Biochemist: The target is the bacterial small ribosomal subunit protein bS20: MANTKSAKKSISIYERNRTRNRHYRTTMRSSVSKFLEVLESTSNPEEARAALHHTQKVIALSVSKGVIKKQTSERKVSRLYKHFNRKFSTAGKQAD

The starting design is an antibody Fv, numbered sequentially along each chain: VH: EVQLVESGGGLVQPGGSLRLSCAASGFTFDDVIIHWVRQAPGKGLEWVASILSDLDLIYYADSVKGRFTISADTSKNTAYLQMNSLRAEDTAVYYCARREFFRGMDYWGQGTLVTVSS VL: DIQMTQSPSSLSASVGDRVTITCRASQSIKPRLAWYQQKPGKAPKLLIYSVSTLQSGVPSRFSGSRSGTDFTLTISSLQPEDFATYYCQQYGVSPVTFGQGTKVEIK

Predicted starting complex, target first:
């Protein structure tokens, strides 16, 4: 039977991990939402691509912290590019 | 052919619960936003909730936050609106509608009536 | 939230008249404005999106325009089938919001 000190430590670790994971999930959601807002409002593909790259970095950080699995992140990134390409792939509008 | 069909409306007492369904055909929930929009008798259109299921984005009107939950089951091509703690002011015809990015709500269901009354 | 204020709340017009409905946004919504037509007992029907782009199948007598935060739906020559209530809806700033509606009655 685990002692009270060991049980209290386990509860504290669970609460810290839950808070940390919620932080990364919230940050990912906010970044995805911001990317879609930029995508809907801009005619400049480079502005949208910058927002997309930022969102990819945020997703990648969540993978490295163990918050989401690599397979999940690959699906999210693929879906983000699908949205980007629907707007810009036929327009050919590159600032470069 | 694109269709949306709402179901699950009915009469319910205040404080009760009801689940609405929006069955889609002719398209999948990829790349579209599903909206619930309601219309109280003799009143205008009021947005209620939205879901973009492929990216897990969900939004609610302030009047329903904490009481209503929007969800989607992509395997059944169906969206849901779980309505809890219903109030008289929730009485309305509830429509589901789809919207593609950069465009308006181009397809709507026929609506399902929710009546909240003692 | 963005408040959309429509005017007038109702109007009466004859077949062939030019009809104008205005919708004012409480702040900038970019060119993300749609117009809907609703007939009694029916779901709304999309007429115009992105301020001025006609939805497929919508007659060319419908047009939309913008001046700042004021948006206008124009029916150049009113037809008997245009008797309906019209709503504007912004989708430029979350959450989406609708105007109160304008009822168009045929004399």
């Amino acid at each position: 039977m685990a002692n009270t000190k060991s049980a209290k430590k386990s509860i504290s670790i669970y609460e810290r991990n839950r808070t940390r994971n919620r932080h990364y999930r919230t940050t990912m959601r906010s970044s995805v939402s911001k990317f879609l807002e930029v995508l809907e409002s801009t005619s400049n593909p480079e502005e949208a691509r910058a927002a997309l790259h930022h969102t990819q970095k945020v997703i990648a950080l969540s993978v490295s912290k163990g918050v989401i699995k690599k397979q999940t992140s690959e699906r999210k990134v693929s879906r983000l590019y699908k949205h980007f390409n629907r707007k810009f792939s036929t327009a050919g509008k590159q600032a470069d | 052919e694109v269709q949306l069909v709402e179901s699950g409306g009915g009469l319910v007492q205040p404080g009760g619960s009801l689940r609405l369904s929006c069955a889609a055909s002719g398209f999948t929930f990829d790349d579209v936003i599903i909206h619930w929009v309601r219309q109280a008798p003799g009143k205008g259109l009021e947005w209620v909730a939205s879901i973009l299921s492929d990216l897990d984005l969900i939004y609610y009107a302030d009047s329903v936050k904490g009481r209503f939950t929007i969800s989607a089951d992509t395997s059944k091509n169906t969206a849901y609106l779980q309505m809890n703690s219903l109030r008289a002011e929730d009485t309305a015809v509830y429509y589901c509608a789809r919207r593609e990015f950069f465009r308006g709500m181009d397809y709507w269901g026929q609506g399902t009536l929710v009546t909240v009354s003692s | 939230d963005i408040q959309m204020t429509q005017s007038p709340s109702s109007l009466s017009a004859s077949v062939g008249d030019r009809v104008t409905i205005t919708c004012r946004a409480s702040q900038s919504i970019k060119p993300r404005l749609a117009w809907y037509q609703q007939k009694p007992g029916k779901a709304p029907k999309l007429l115009i999106y992105s301020v001025s782009t006609l939805q497929s199948g919508v007659p060319s007598r419908f047009s939309g325009s913008r001046s700042g935060t004021d948006f206008t739906l124009t029916i150049s020559s009113l037809q008997p089938e245009d008797f309906a209530t019209y709503y504007c809806q912004q989708y430029g700033v979350s959450p989406v919001t609708f105007g109160q509606g304008t009822k168009v009655e045929i004399k």

How does it sit?

Structural biologist: Against the target's helices. Heavy L55 lies on target V32, L36 and L80, while heavy F101 and F102 cover L36, L39 and E40. Heavy-chain aspartates pair with target K76, K82 and R86, and heavy R99 with E40. All structures and binding effects here are computed, not measured.

Biochemist: What happens with R to Q at light position 32, in CDR-L1?

Structural biologist: Computed binding goes up, so this becomes the parent. Arginine hydrogen-bonds to the backbone of target E40 but sits near the positive K87. Glutamine keeps the bond, adds contact with S41 and probably relieves the repulsion.

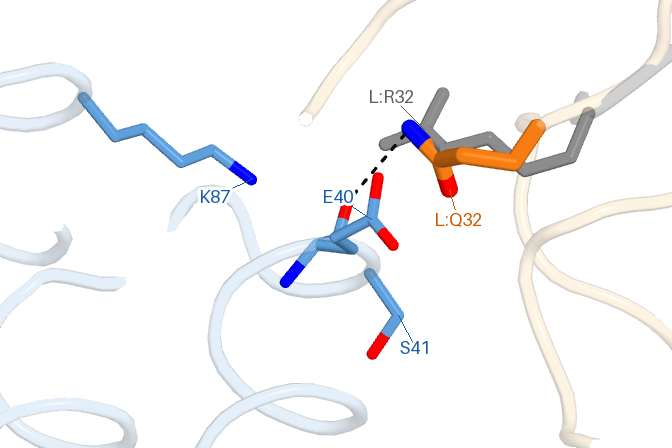
Light R to Q at position 32 near target E40, S41 and K87, with the old side chain gray, the new orange and the target's residues blue. In every panel, a dashed line is a polar contact in that particular model; the description keeps to bonds found in a majority of the models.

Biochemist: And D to M at heavy position 54, in CDR-H2?

Structural biologist: A predicted loss, so the aspartate stays. It hydrogen-bonds to target H83 and, through the backbone, to R79, whereas methionine only grazes R79. Heavy D31 gains a salt bridge to R79, but apparently cannot compensate.

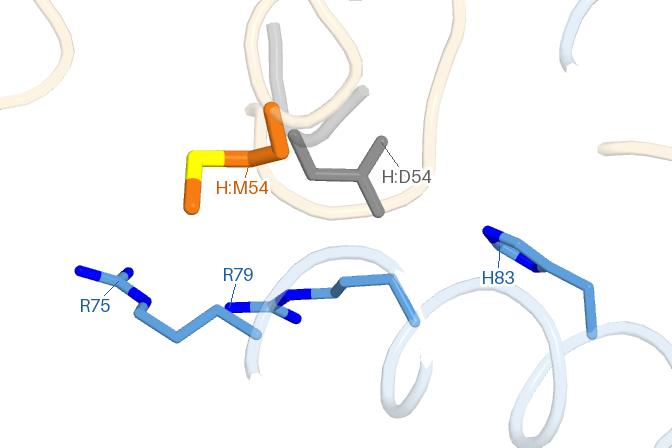
Heavy D to M at position 54, with target R75, R79 and H83.

Biochemist: What about L to F at heavy position 55, in CDR-H2, with Y to R at light position 91, in CDR-L3?

Structural biologist: The modelled interface improves, and both carry forward. Phenylalanine keeps target V32 and L80, and trades L36 for K76 and R79. Light R91 forms a salt bridge with target E40, which tyrosine hardly reached. Either replacement could be responsible.

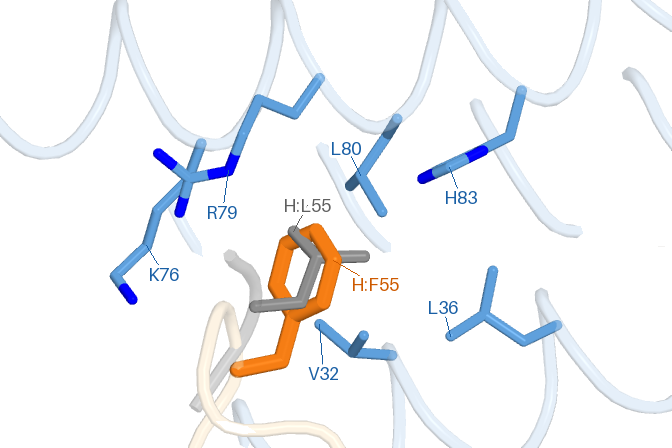
Heavy L to F at position 55, with target V32, L36, K76, R79, L80 and H83.

Biochemist: Next, D to F at heavy position 56, in CDR-H2, and F to L at heavy position 102, in CDR-H3?

Structural biologist: Computed binding goes down, and the parent stands. Heavy F56 still touches target R29 but cannot make the aspartate's salt bridge. Heavy L102 gives up L39 and the backbone hydrogen bond to E40, and heavy R99 loses its bridge to E40.

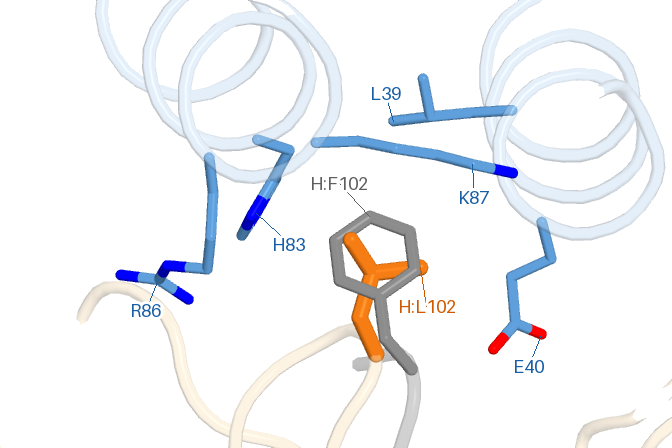
Heavy F to L at position 102, with target L39, E40, H83, R86 and K87.

Biochemist: How about D to E at heavy position 56, with F to W at heavy position 101, in CDR-H3?

Structural biologist: The modelled interface deteriorates, so neither is kept. Glutamate preserves the bridge to target R29. Tryptophan holds L36 and H83 but leaves E40, and heavy R99 again loses its bridge. The larger ring may disturb the loop, though it is not tested alone.

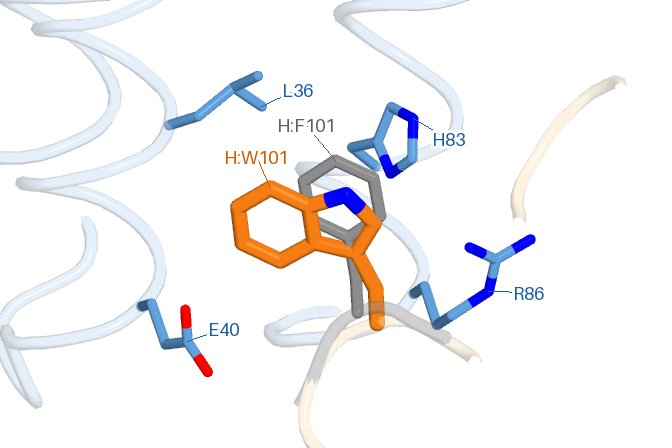
Heavy F to W at position 101, with target L36, E40, H83 and R86.

Biochemist: What does F to Y at heavy position 55 do?

Structural biologist: It brings a predicted loss, and phenylalanine remains. Tyrosine leaves target K76, reaches L36 and hydrogen-bonds to H83, so the contacts do not explain the result. Perhaps stripping water from a hydroxyl in this greasy patch costs more than the bond repays.

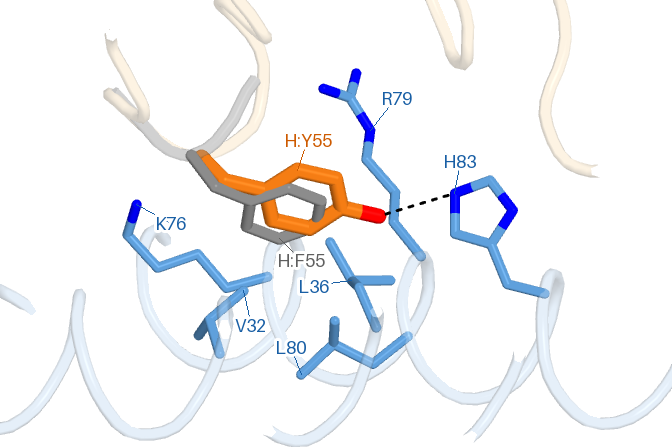
Heavy F to Y at position 55, with target V32, L36, K76, R79, L80 and H83.

Biochemist: And F to R at heavy position 55?

Structural biologist: Computed binding goes down sharply, and the parent is unchanged. No reliable placement emerges, so I cannot describe new contacts. A positive charge presumably suits neither the nonpolar target V32 and L80 nor the positive K76 and R79.

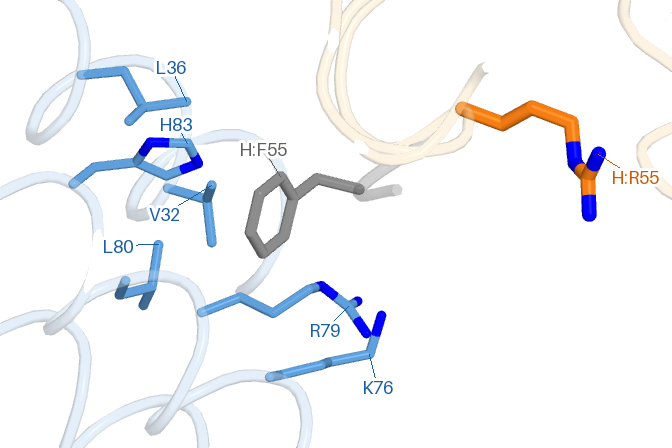
Heavy F to R at position 55, laid onto the earlier design's pose, with target V32, L36, K76, R79, L80 and H83.

Biochemist: Then L to S at heavy position 57, in CDR-H2, with Q to L at light position 32?

Structural biologist: A large predicted loss, and both are dropped. Heavy L57 rests against target R29 and S33, while the small serine makes no lasting contact. Light L32 touches E40, but its side chain cannot hydrogen-bond as glutamine does.

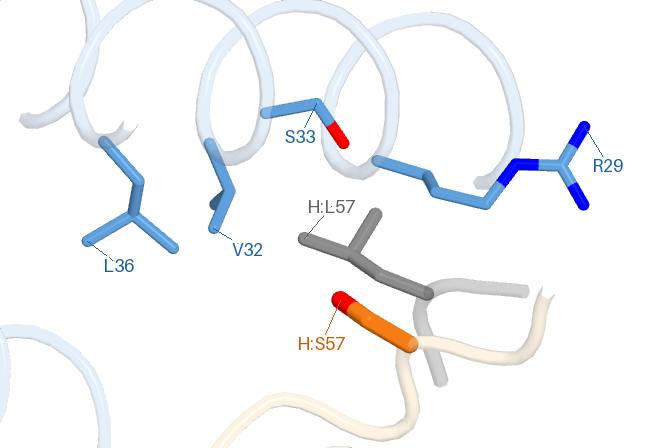
Heavy L to S at position 57, with target R29, V32, S33 and L36.

Biochemist: What of L to R at heavy position 57 and Y to V at heavy position 59, also in CDR-H2?

Structural biologist: The modelled interface deteriorates markedly, so the parent stays. Arginine hydrogen-bonds to target S33 and reaches L36, but leaves R29. Valine loses the tyrosine's hydrogen bond to S33 and has no stable contact. Their separate costs are unknown.

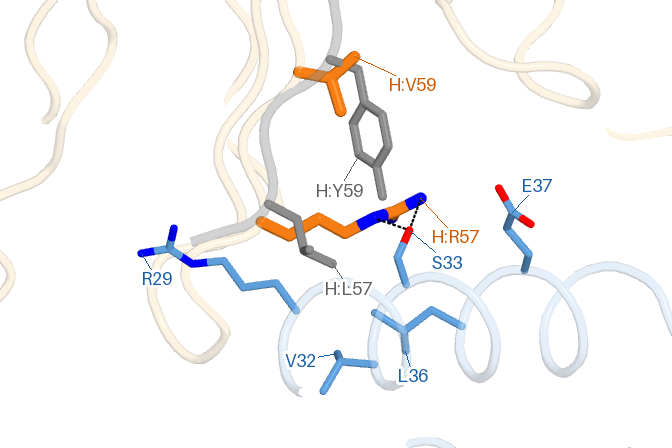
Heavy L to R at position 57 and Y to V at position 59, with target R29, V32, S33, L36 and E37.

Biochemist: Now D to E at heavy position 54, with V to R at light position 93, in CDR-L3?

Structural biologist: Computed binding goes up, giving a new parent. Glutamate exchanges the aspartate's salt bridge to target R79 for a backbone hydrogen bond, and both touches and hydrogen-bonds to H83. Its extra reach may help. Neither residue at light position 93 holds a contact, though an indirect contribution is possible.

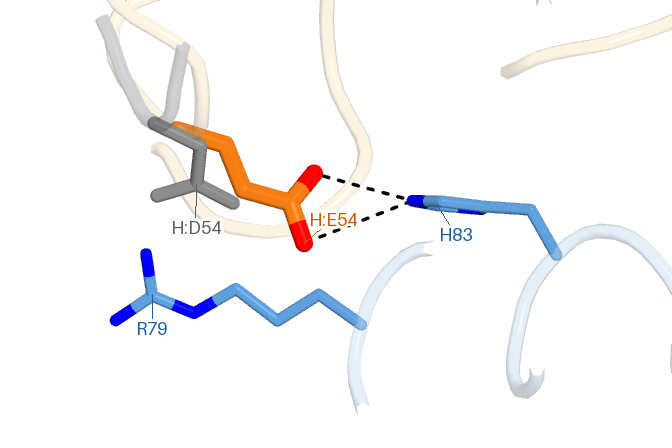
Heavy D to E at position 54, with target R79 and H83.

Biochemist: On this parent, what does F to Y at heavy position 55 give?

Structural biologist: The predicted loss is large, and phenylalanine is retained. Both rings lie on target V32, L36, R79 and L80. Tyrosine hydrogen-bonds to H83 while heavy E54 loses its own bond there, so competition may add to the cost of burying the hydroxyl.

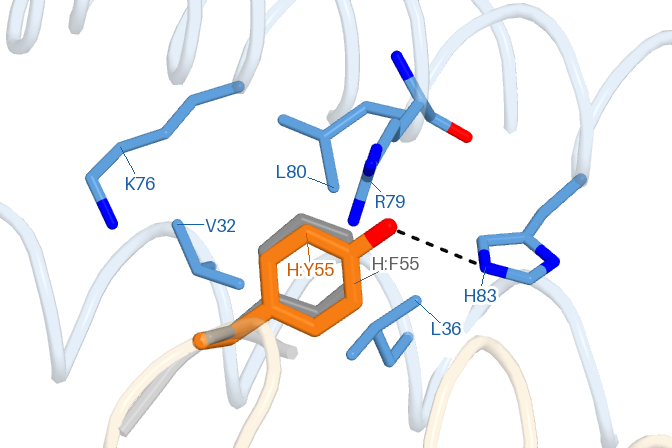
Heavy F to Y at position 55, with target V32, L36, K76, R79, L80 and H83.

Biochemist: And D to Q at heavy position 31, in CDR-H1, with F to K at heavy position 102?

Structural biologist: Computed binding goes down steeply, so neither carries forward. Heavy Q31 hydrogen-bonds to target R86 but loses H83 and the salt bridge to K82. Heavy K102 keeps the backbone bond to E40, yet abandons the ring's packing against L39, E40 and R86 and puts a positive charge beside K87.

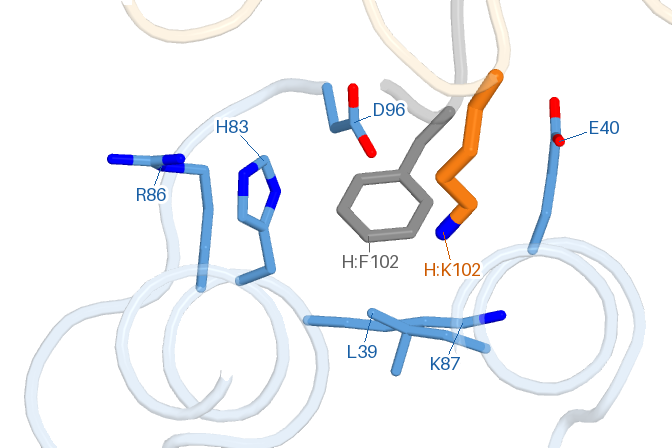
Heavy D to Q at position 31 is not the focus of this close-up of heavy F to K at position 102, with target L39, E40, H83, R86, K87 and D96.

Biochemist: What about Q to N at light position 32?

Structural biologist: Computed binding is essentially unchanged, and the parent keeps glutamine. Here glutamine lies against target E40 and S41, whereas asparagine hydrogen-bonds to the E40 backbone. Either neutral amide seems to serve.

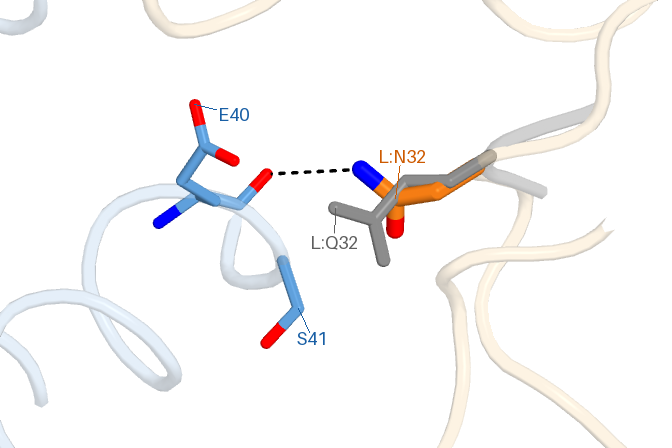
Light Q to N at position 32, with target E40 and S41.

Biochemist: How do D to F at heavy position 30, in CDR-H1, and P to D at light position 31, in CDR-L1, fare?

Structural biologist: A predicted gain, and both join the parent. Neither old residue has a persistent contact in the preceding parent. Heavy F30 now lies against target R79, a favorable kind of partner for an aromatic ring. Light D31 just brushes S41, and light Q32 regains its bond to the E40 backbone. The credit cannot be divided.

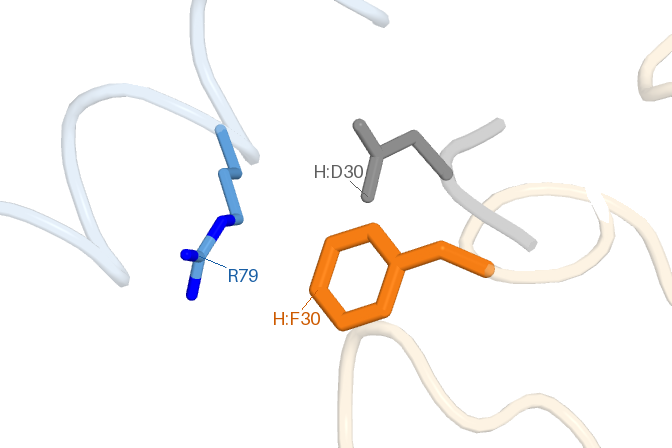
Heavy D to F at position 30, with target R79.

Biochemist: And E to L at heavy position 54, with L to M at heavy position 57?

Structural biologist: The modelled interface deteriorates greatly, and the parent is kept. The pose shifts, and neither new residue holds onto the target. Gone are the glutamate's contacts with target R79 and H83 and the leucine's with R29 and S33. Heavy F55 also slips off R79 and H83.

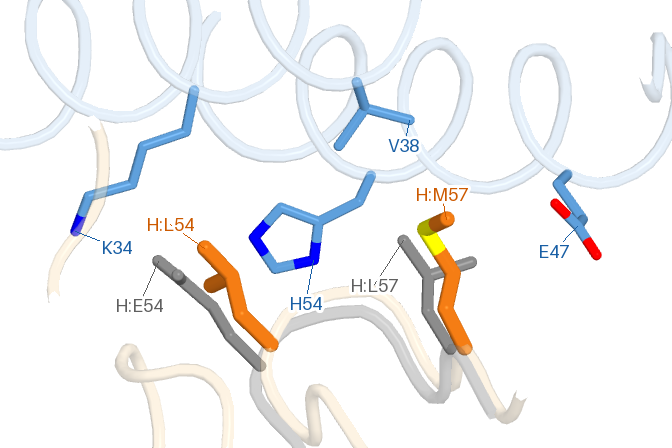
Heavy E to L at position 54 and L to M at position 57, with the old binder laid onto the new pose and target K34, V38, E47 and H54 drawn.

Biochemist: Which design is best overall?

Structural biologist: The one carrying heavy F30, E54 and F55 with light D31, Q32, R91 and R93. It shows a large predicted gain over the start, and its interface is modelled with confidence: VH: EVQLVESGGGLVQPGGSLRLSCAASGFTFFDVIIHWVRQAPGKGLEWVASILSEFDLIYYADSVKGRFTISADTSKNTAYLQMNSLRAEDTAVYYCARREFFRGMDYWGQGTLVTVSS VL: DIQMTQSPSSLSASVGDRVTITCRASQSIKDQLAWYQQKPGKAPKLLIYSVSTLQSGVPSRFSGSRSGTDFTLTISSLQPEDFATYYCQQRGRSPVTFGQGTKVEIK

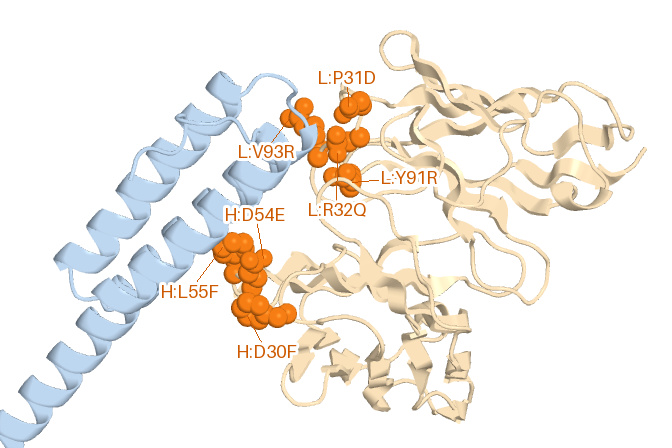
The whole final complex, with the target pale blue, the binder pale orange and side chains that differ from the start as orange spheres.

Biochemist: So what does this target want from a binder?

Structural biologist: The predictions favor a hydrophobic center with matched polar edges. Heavy F55 covers target V32, L36 and L80, heavy F101 and F102 extend over L36, L39 and E40, and heavy F30 rests on R79. They favor an acid at heavy position 54, beside target R79 and H83, and a neutral amide at light position 32. Heavy R99 and light R91 pair with target E40, while heavy D56, L57 and Y59 hold R29 and S33.

They argue against tyrosine or arginine at heavy position 55, nonpolar residues at heavy position 54, and positive charge near target K87. The preferences at heavy positions 30, 56, 57, 59, 101 and 102 and light position 91 are less certain, because they come only from paired replacements.